Designing a nanobody against a Bacillaceae sulfotransferase

The target is a sulfotransferase family protein from Bacillaceae, and the sequence used here may be a single domain of it. The binding site spans helices, neighboring strands and loops, with a mix of charged, polar and hydrophobic side chains.

Target sequence: MNSKKFVFICGLHRSGTTILSKLLREHYEISGFRNTGSPMDEGQHLQTVFPPAKRYGGPGVFAFDNASYLDEHSNIITPENKNKLFFEWGKHWDLSKPILLEKSPPNIIRTRFLQEMFPNSYFIVIKRHPVAVSLATNAFSGKNIELEKLIEHWILCHKQLEKDLPLLKNTITIKYEELVANPENILHSISNFISCNPIDVALPINSNTNEKYLKKWMGLPATKRADIVNKYERDINAFGYSFKEFFK

Starting nanobody (VHH) sequence: EVQLLESGGGLVQPGGSLRLSCAASGFTFSEYHMSWVRQAPGKGPEWVSGISGEDGVAYYADSVKGRFTISRDNSKNTLYLQMNSLRAEDTAVYYCARIGSDIVGVNNNYRGQGTLVTVSS

Folding the sequences together gives this model.
Amino acid sequence: MNSKKFVFICGLHRSGTTILSKLLREHYEISGFRNTGSPMDEGQHLQTVFPPAKRYGGPGVFAFDNASYLDEHSNIITPENKNKLFFEWGKHWDLSKPILLEKSPPNIIRTRFLQEMFPNSYFIVIKRHPVAVSLATNAFSGKNIELEKLIEHWILCHKQLEKDLPLLKNTITIKYEELVANPENILHSISNFISCNPIDVALPINSNTNEKYLKKWMGLPATKRADIVNKYERDINAFGYSFKEFFK
Amino acid sequence: EVQLLESGGGLVQPGGSLRLSCAASGFTFSEYHMSWVRQAPGKGPEWVSGISGEDGVAYYADSVKGRFTISRDNSKNTLYLQMNSLRAEDTAVYYCARIGSDIVGVNNNYRGQGTLVTVSS
Repeated sequence: MNSKKFVFICGLHRSGTTILSKLLREHYEISGFRNTGSPMDEGQHLQTVFPPAKRYGGPGVFAFDNASYLDEHSNIITPENKNKLFFEWGKHWDLSKPILLEKSPPNIIRTRFLQEMFPNSYFIVIKRHPVAVSLATNAFSGKNIELEKLIEHWILCHKQLEKDLPLLKNTITIKYEELVANPENILHSISNFISCNPIDVALPINSNTNEKYLKKWMGLPATKRADIVNKYERDINAFGYSFKEFFK
Repeated sequence: EVQLLESGGGLVQPGGSLRLSCAASGFTFSEYHMSWVRQAPGKGPEWVSGISGEDGVAYYADSVKGRFTISRDNSKNTLYLQMNSLRAEDTAVYYCARIGSDIVGVNNNYRGQGTLVTVSS
């Protein structure tokens, strides 16, 4: 039996996964990826067992292709591939540490696959307001994807996660808005969740705030905002968000 | 202490109906999404249905759509699963699970003990 804890950060692109990863990997019991040469030091680019999100259109798009989803029934789950994935990621971990951290945004639709591939796995889900995620994704990718499509992608991913969460042994869900507002409390909850010593706020939190995305949202035509609200408000309420509140 | 107590399982003939209940305590029930999962003998767990906390939006696995109805009564801290048109493949232990905004999803401490449903063909 492997004595390591495997911790996976799960959240869409632009949901705070990178700052959370950086905060956690500063802890002396936690080994995360750093200085890998790969974009954002994401584990999806550091292995050859499963395809990265880019195969399926990348940020804001990948989950629309059903082939991007992986669970415990995937035919790539073999003893050989379990060893291969651990070996490939193991090149980037300090294996003397008890907690091994990986972050990739497509993890959000691959949690059951990761649980089957790794014994003793822990899933930290981070959510962020769907308008902020959507607008930040367009700004980051340089693509001009319609806002409605990005919101639908957000809803699709979080609906799938809701189905997957009850089948996972160890999960905690946090909000980006709470991480920014109360980082000490969030990191304390995480340390209890993974049973490690207290995790300090060791880095400044340099993330885009939701204020600029609220401003961009309010700058849209009122009829467009109303159409989006009529279509999607109920769905995002199911996940703790509203178009009427950007900061909770 | 979080507690989830399932009841209402039993032996039923194919085509029959059962209603499962889950009594919840130790947390603010209305703030959490709730789910039913099931585990057939010798198989892995399978998600069946979920329901949101505040607005009661229900979701179903394709295998149970049209036959099962999830509901909740937040004033009684109780989750329900009405199961109609039962089939042999619905035979499983059914578990109530808590998920939500401060979600500890399915884990050993936030899943009930389960209630056995046997559909005898």

All structures here are computer models, and the binding outcomes are predicted from them, not measured. Residues are numbered sequentially along each chain, with no antibody numbering scheme.

In the starting design, the binder's framework residues Val37, Pro45 and Trp47 cover a target patch formed by Lys163, Pro166 and Leu167. Its binding loops, the CDRs, also take part: His33 in CDR1 hydrogen bonds to target Glu162, CDR2 lies against the helices, and Ile99 in CDR3 meets target Glu162 and Pro166. Each design is made from the running best and compared with it.

1. Problem: What happens when we mutate aspartate 55 to asparagine in the binder's CDR2? Solution: The design is a better predicted binder and becomes the running best. Either side chain only grazes target Arg234, Asn237 and Ala238, so local contacts do not explain the gain. Farther away, binder Gly105 gains a backbone hydrogen bond with target Thr173, while binder Trp47 loses contact with target Leu167.

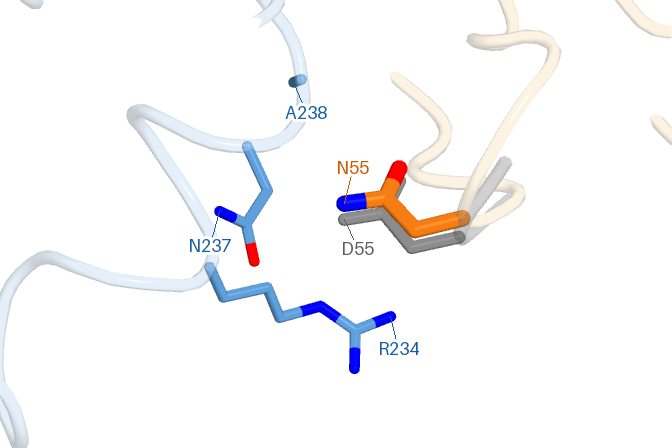
Aspartate 55 to asparagine near target Arg234, Asn237 and Ala238, with the old side chain in gray, the new one in orange and target residues in blue. These views use one predicted model apiece and draw its polar contacts as dashes; some don't hold up in repeat predictions, and the text doesn't count them.

2. Problem: How does the binder fare with two CDR3 mutations, asparagine 107 to serine and asparagine 108 to valine? Solution: Together they make a better predicted binder, and both are carried forward. Asn107 hydrogen bonds with target Thr171 and Thr173, whereas Ser107 pairs its backbone with that of Thr173. Asn108 only brushes target Lys169 and Thr171, but Val108 rests against the target's hydrophobic Ile172 and Phe193. Nearby, binder Gly105 switches its backbone bond from target Thr173 to Lys175, and binder Val106 trades target Phe193 for Ile174 and Ile186. The loop appears to slide along the target strand into a better hydrophobic fit, though this design cannot credit either mutation alone.

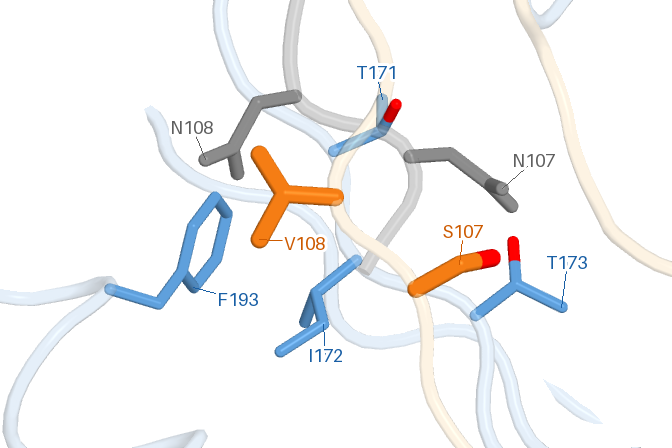
Asparagine 107 to serine and asparagine 108 to valine beside target Thr171, Ile172, Thr173 and Phe193, with the old binder laid onto the new pose.

3. Problem: What comes of mutating glycine 105 to glutamine in CDR3? Solution: The result is a poorer predicted binder. The backbone bond at this position moves from target Lys175 to Thr173, and binder His33 loses its hydrogen bond to target Glu162 and its contact with Phe239. Glycine allows backbone shapes that other residues resist, so adding a side chain may disturb how the loop lies.

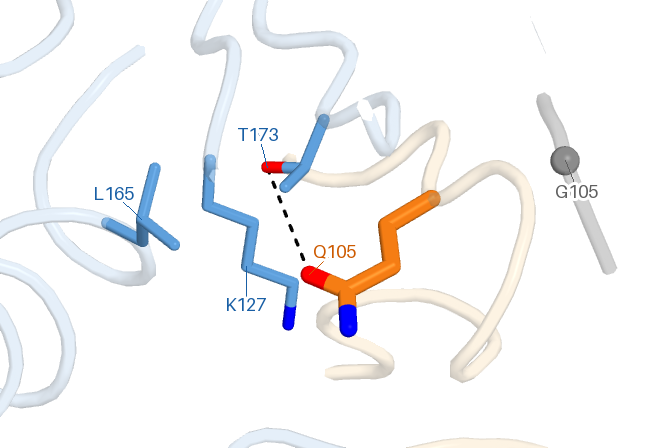
Glycine 105 to glutamine with target Lys127, Leu165 and Thr173, the old binder overlaid on the new pose.

4. Problem: What if valine 57 to threonine in CDR2 is combined with glycine 105 to proline? Solution: This pair gives a poorer predicted binder. Val57 sits against target Ala238, while Thr57 only skims Arg234. Pro105 meets target Glu178 but lacks the backbone bond to Lys175, and binder Val108 comes away from target Phe193. Proline's rigid ring and missing amide hydrogen may hinder strand pairing, but this design alone cannot separate the mutations.

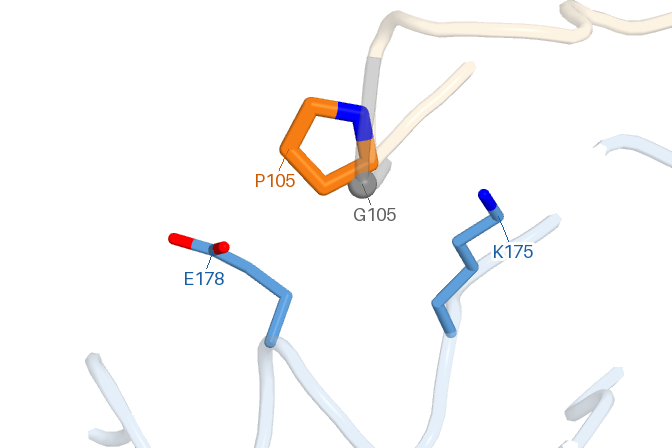
Glycine 105 to proline beside target Lys175 and Glu178.

5. Problem: What is the effect of returning serine 107 to asparagine while keeping the binder's Val108? Solution: It is a poorer predicted binder, so serine stays. Both residues bond to the backbone of target Thr173, but binder Val106 loses contact with target Ile186, and binder Asn109 no longer nestles against target Thr171, though it gains a hydrogen bond to the Leu165 backbone. Serine thus contributes in this setting, perhaps because its small size lets its neighbors settle.

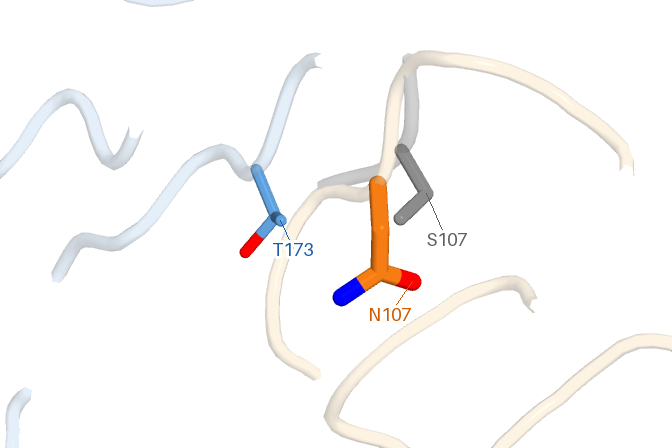
Serine 107 to asparagine beside target Thr173.

6. Problem: How does serine 107 to lysine compare at the same CDR3 position? Solution: Lysine makes a poorer predicted binder than the running best. The backbone bond with target Thr173 survives, but the long, charged side chain adds no contact. Binder Val108 loses target Phe193, and binder Asn109 loses its backbone pairing with target Thr171. As with asparagine, a larger residue seems to unsettle the surrounding loop.

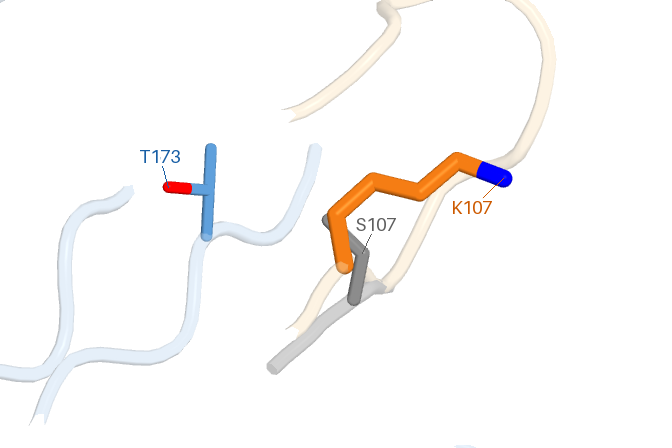
Serine 107 to lysine beside target Thr173.

7. Problem: What does valine 57 to threonine do by itself? Solution: Predicted binding is about the same, and the running best keeps valine. Threonine is similar in shape but carries a hydroxyl, and it exchanges contact with target Ala238 for a hydrogen bond to Arg234. Contacts with target Lys159 and Ile174 are lost elsewhere, and the changes appear to cancel. This points to proline as the likelier cause of the decline in design 4.

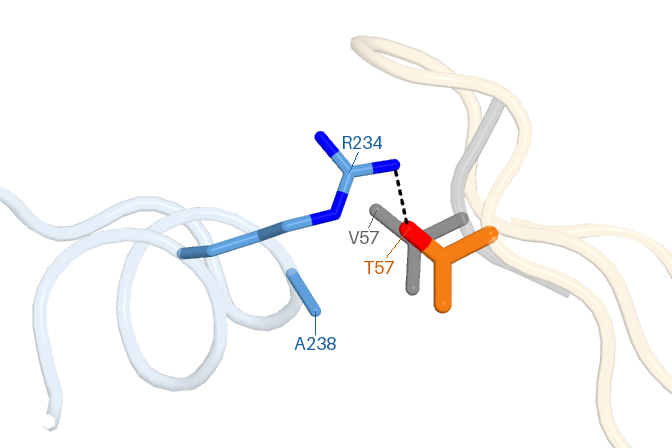
Valine 57 to threonine near target Arg234 and Ala238.

8. Problem: What follows from mutating the binder's glycine 105 to alanine? Solution: A poorer predicted binder results. Ala105 touches target Glu178 but gives up the backbone bond with Lys175, and binder His33 and Asn109 lose their close fit with target Phe239 and Thr171, respectively. Even a methyl group seems enough to disturb the loop.

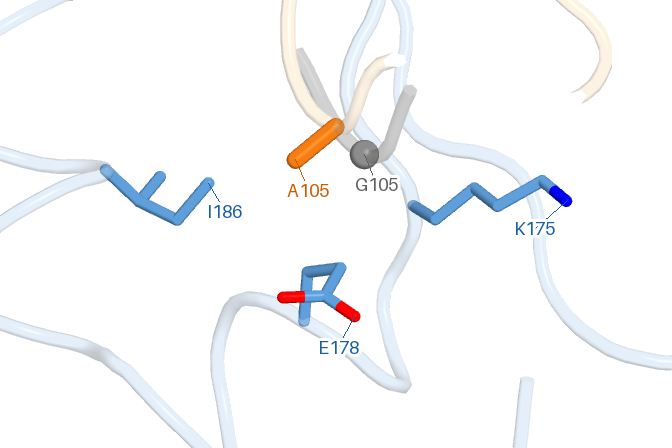
Glycine 105 to alanine near target Lys175, Glu178 and Ile186.

9. Problem: How do glycine 105 to tryptophan and asparagine 109 to threonine perform together in CDR3? Solution: The design is a poorer predicted binder. The large Trp105 ring reaches target Glu178, Asn185 and Ile186, yet the Lys175 backbone bond is gone. Thr109 keeps the hydrogen bonding to target Thr171 but fits against it less closely, and binder Ser35 and Val108 lose target Pro166 and Phe193. The ring's contacts apparently fail to cover these losses, although either mutation could be responsible.

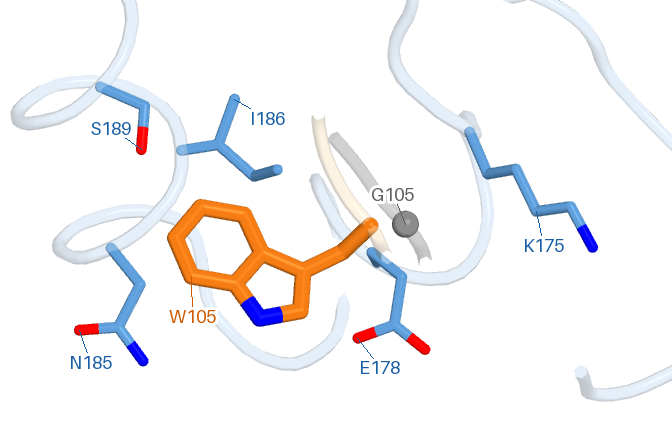
Glycine 105 to tryptophan among target Lys175, Glu178, Asn185, Ile186 and Ser189.

10. Problem: What happens with serine 52 to phenylalanine in CDR2? Solution: As a predicted binder it is roughly level with the running best, and serine is retained. Ser52 lies against target Ala238, whereas Phe52 leans on Glu162. Binder Tyr59 loses target Lys159, and binder Val106 loses target Ile174 and Ser189, so the extra bulk seems to redistribute contact without a net benefit.

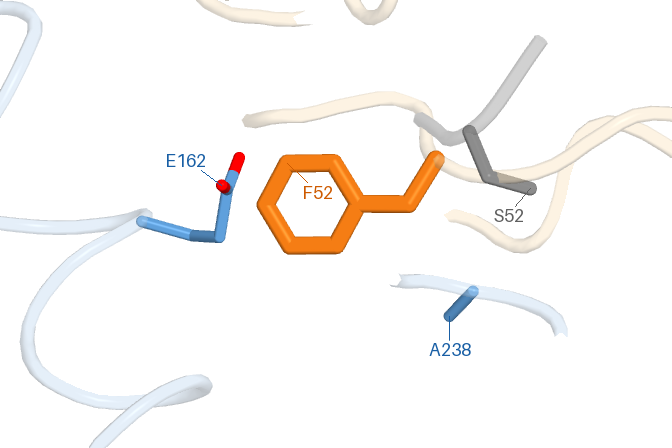
Serine 52 to phenylalanine near target Glu162 and Ala238.

11. Problem: Where does glycine 105 to asparagine leave the binder? Solution: It becomes a poorer predicted binder. Asn105 makes only glancing contact with target Thr173, Ile174 and Ile186, and the backbone bond with Lys175 disappears. Every replacement tried here loses that bond, which suggests that it depends on glycine's small size or flexibility.

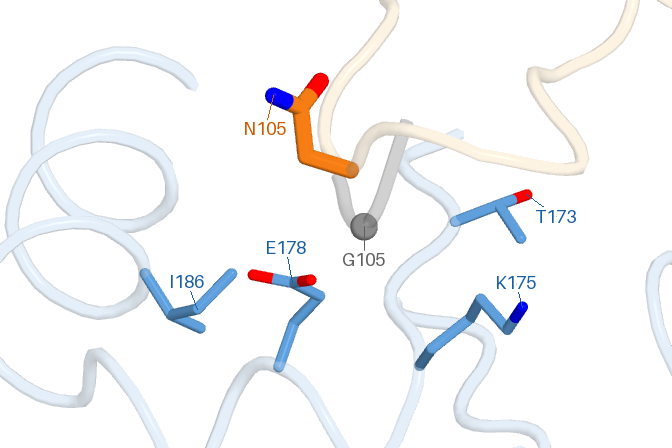
Glycine 105 to asparagine near target Thr173, Lys175, Glu178 and Ile186.

12. Problem: What is the effect of tyrosine 59 to asparagine in CDR2? Solution: This is a far better predicted binder, and it becomes the running best. Tyr59 lies against target Lys159 and Ala238, while Asn59 sits against Glu162 and hydrogen bonds to it. Binder Trp47 now also meets that glutamate, and binder Val57 gains target Arg234 and Asn237, although binder His33 and Ile99 lose target Phe239 and Glu162, respectively. An amide is a good hydrogen bond donor for a carboxylate, and the smaller side chain may also let CDR2 settle closer to the helices.

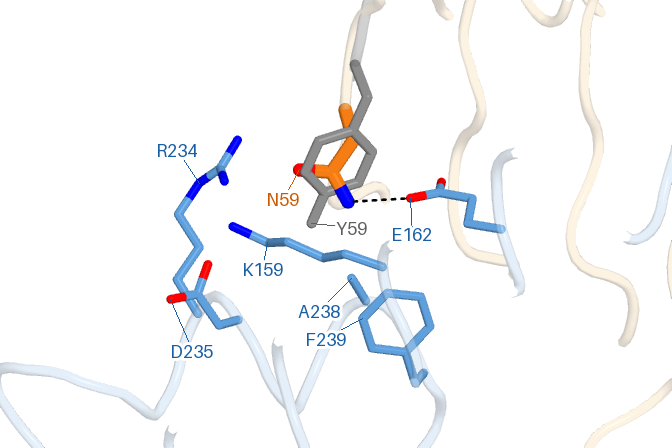
Tyrosine 59 to asparagine among target Lys159, Glu162, Arg234, Asp235, Ala238 and Phe239.

13. Problem: How does aspartate 102 to glycine in CDR3 turn out? Solution: The mutation yields a poorer predicted binder, so aspartate stays. Asp102 forms a salt bridge with target Lys127 and rests against Lys175, whereas Gly102 offers only a backbone hydrogen bond to Lys175. Binder Asn55 gains a bond to the backbone of target Arg234, but binder Trp47 and Val57 lose contacts on the helices. A negative charge probably suits this spot beside the lysines.

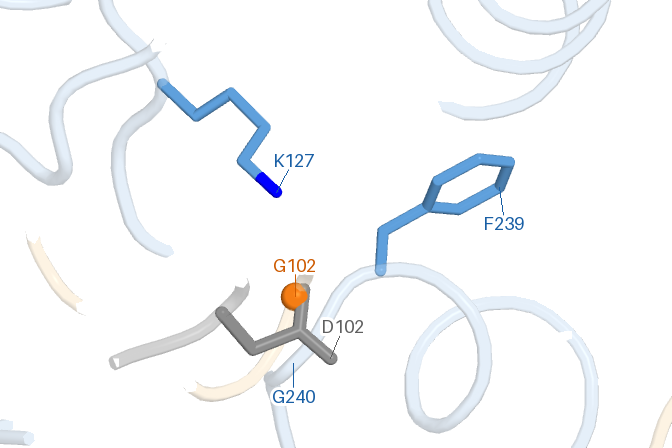
Aspartate 102 to glycine with target Lys127, Phe239 and Gly240, the old binder overlaid on the new pose.

14. Problem: What does glycine 100 to asparagine do in CDR3? Solution: The design is a poorer predicted binder and is set aside. Gly100 scarcely reaches target Thr173, while Asn100 makes fuller contact with it, and binder Val57 loses target Asn237. These small changes do not clearly explain the outcome.

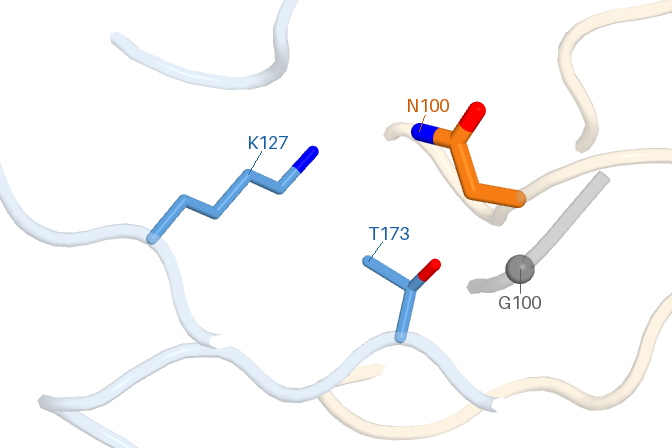
Glycine 100 to asparagine near target Lys127 and Thr173.

The best overall is design 12, a far better predicted binder than the start, with a confidently modeled interface. It carries aspartate 55 to asparagine, tyrosine 59 to asparagine, asparagine 107 to serine and asparagine 108 to valine.

Final sequence: EVQLLESGGGLVQPGGSLRLSCAASGFTFSEYHMSWVRQAPGKGPEWVSGISGENGVANYADSVKGRFTISRDNSKNTLYLQMNSLRAEDTAVYYCARIGSDIVGVSVNYRGQGTLVTVSS

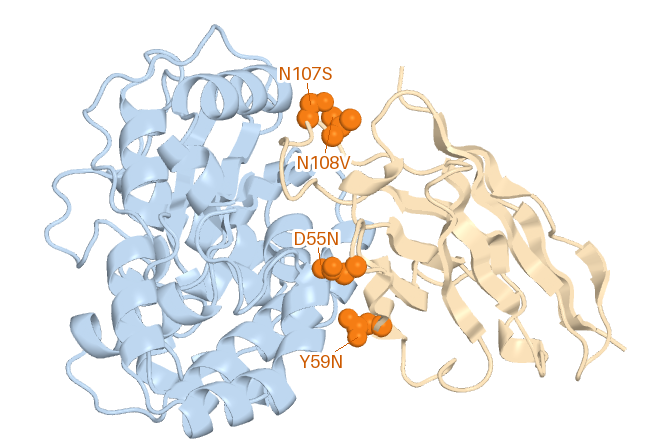
The whole final complex, with the target in pale blue, the binder in pale orange and side chains that differ from the start as orange spheres.

On the target's helices, the predictions favor hydrogen bond partners for Glu162, supplied by binder His33 and Asn59. Around them, the binder's hydrophobic Val37, Pro45, Trp47 and Ile99 cover the target stretch from Glu162 to Leu167. In CDR2, asparagine is preferred to aspartate at 55, while valine and threonine at 57, or serine and phenylalanine at 52, fare about equally.

Along the target's strands, the predictions favor a CDR3 with acidic Asp102 beside target Lys127, glycine at 100 and 105, and small Ser107 paired with hydrophobic Val108, while binder Asn109 hydrogen bonds to target Leu168 and Thr171. They argue against removing the side chain at 102, enlarging 107 or replacing either glycine, even when the new residue touches more of the target.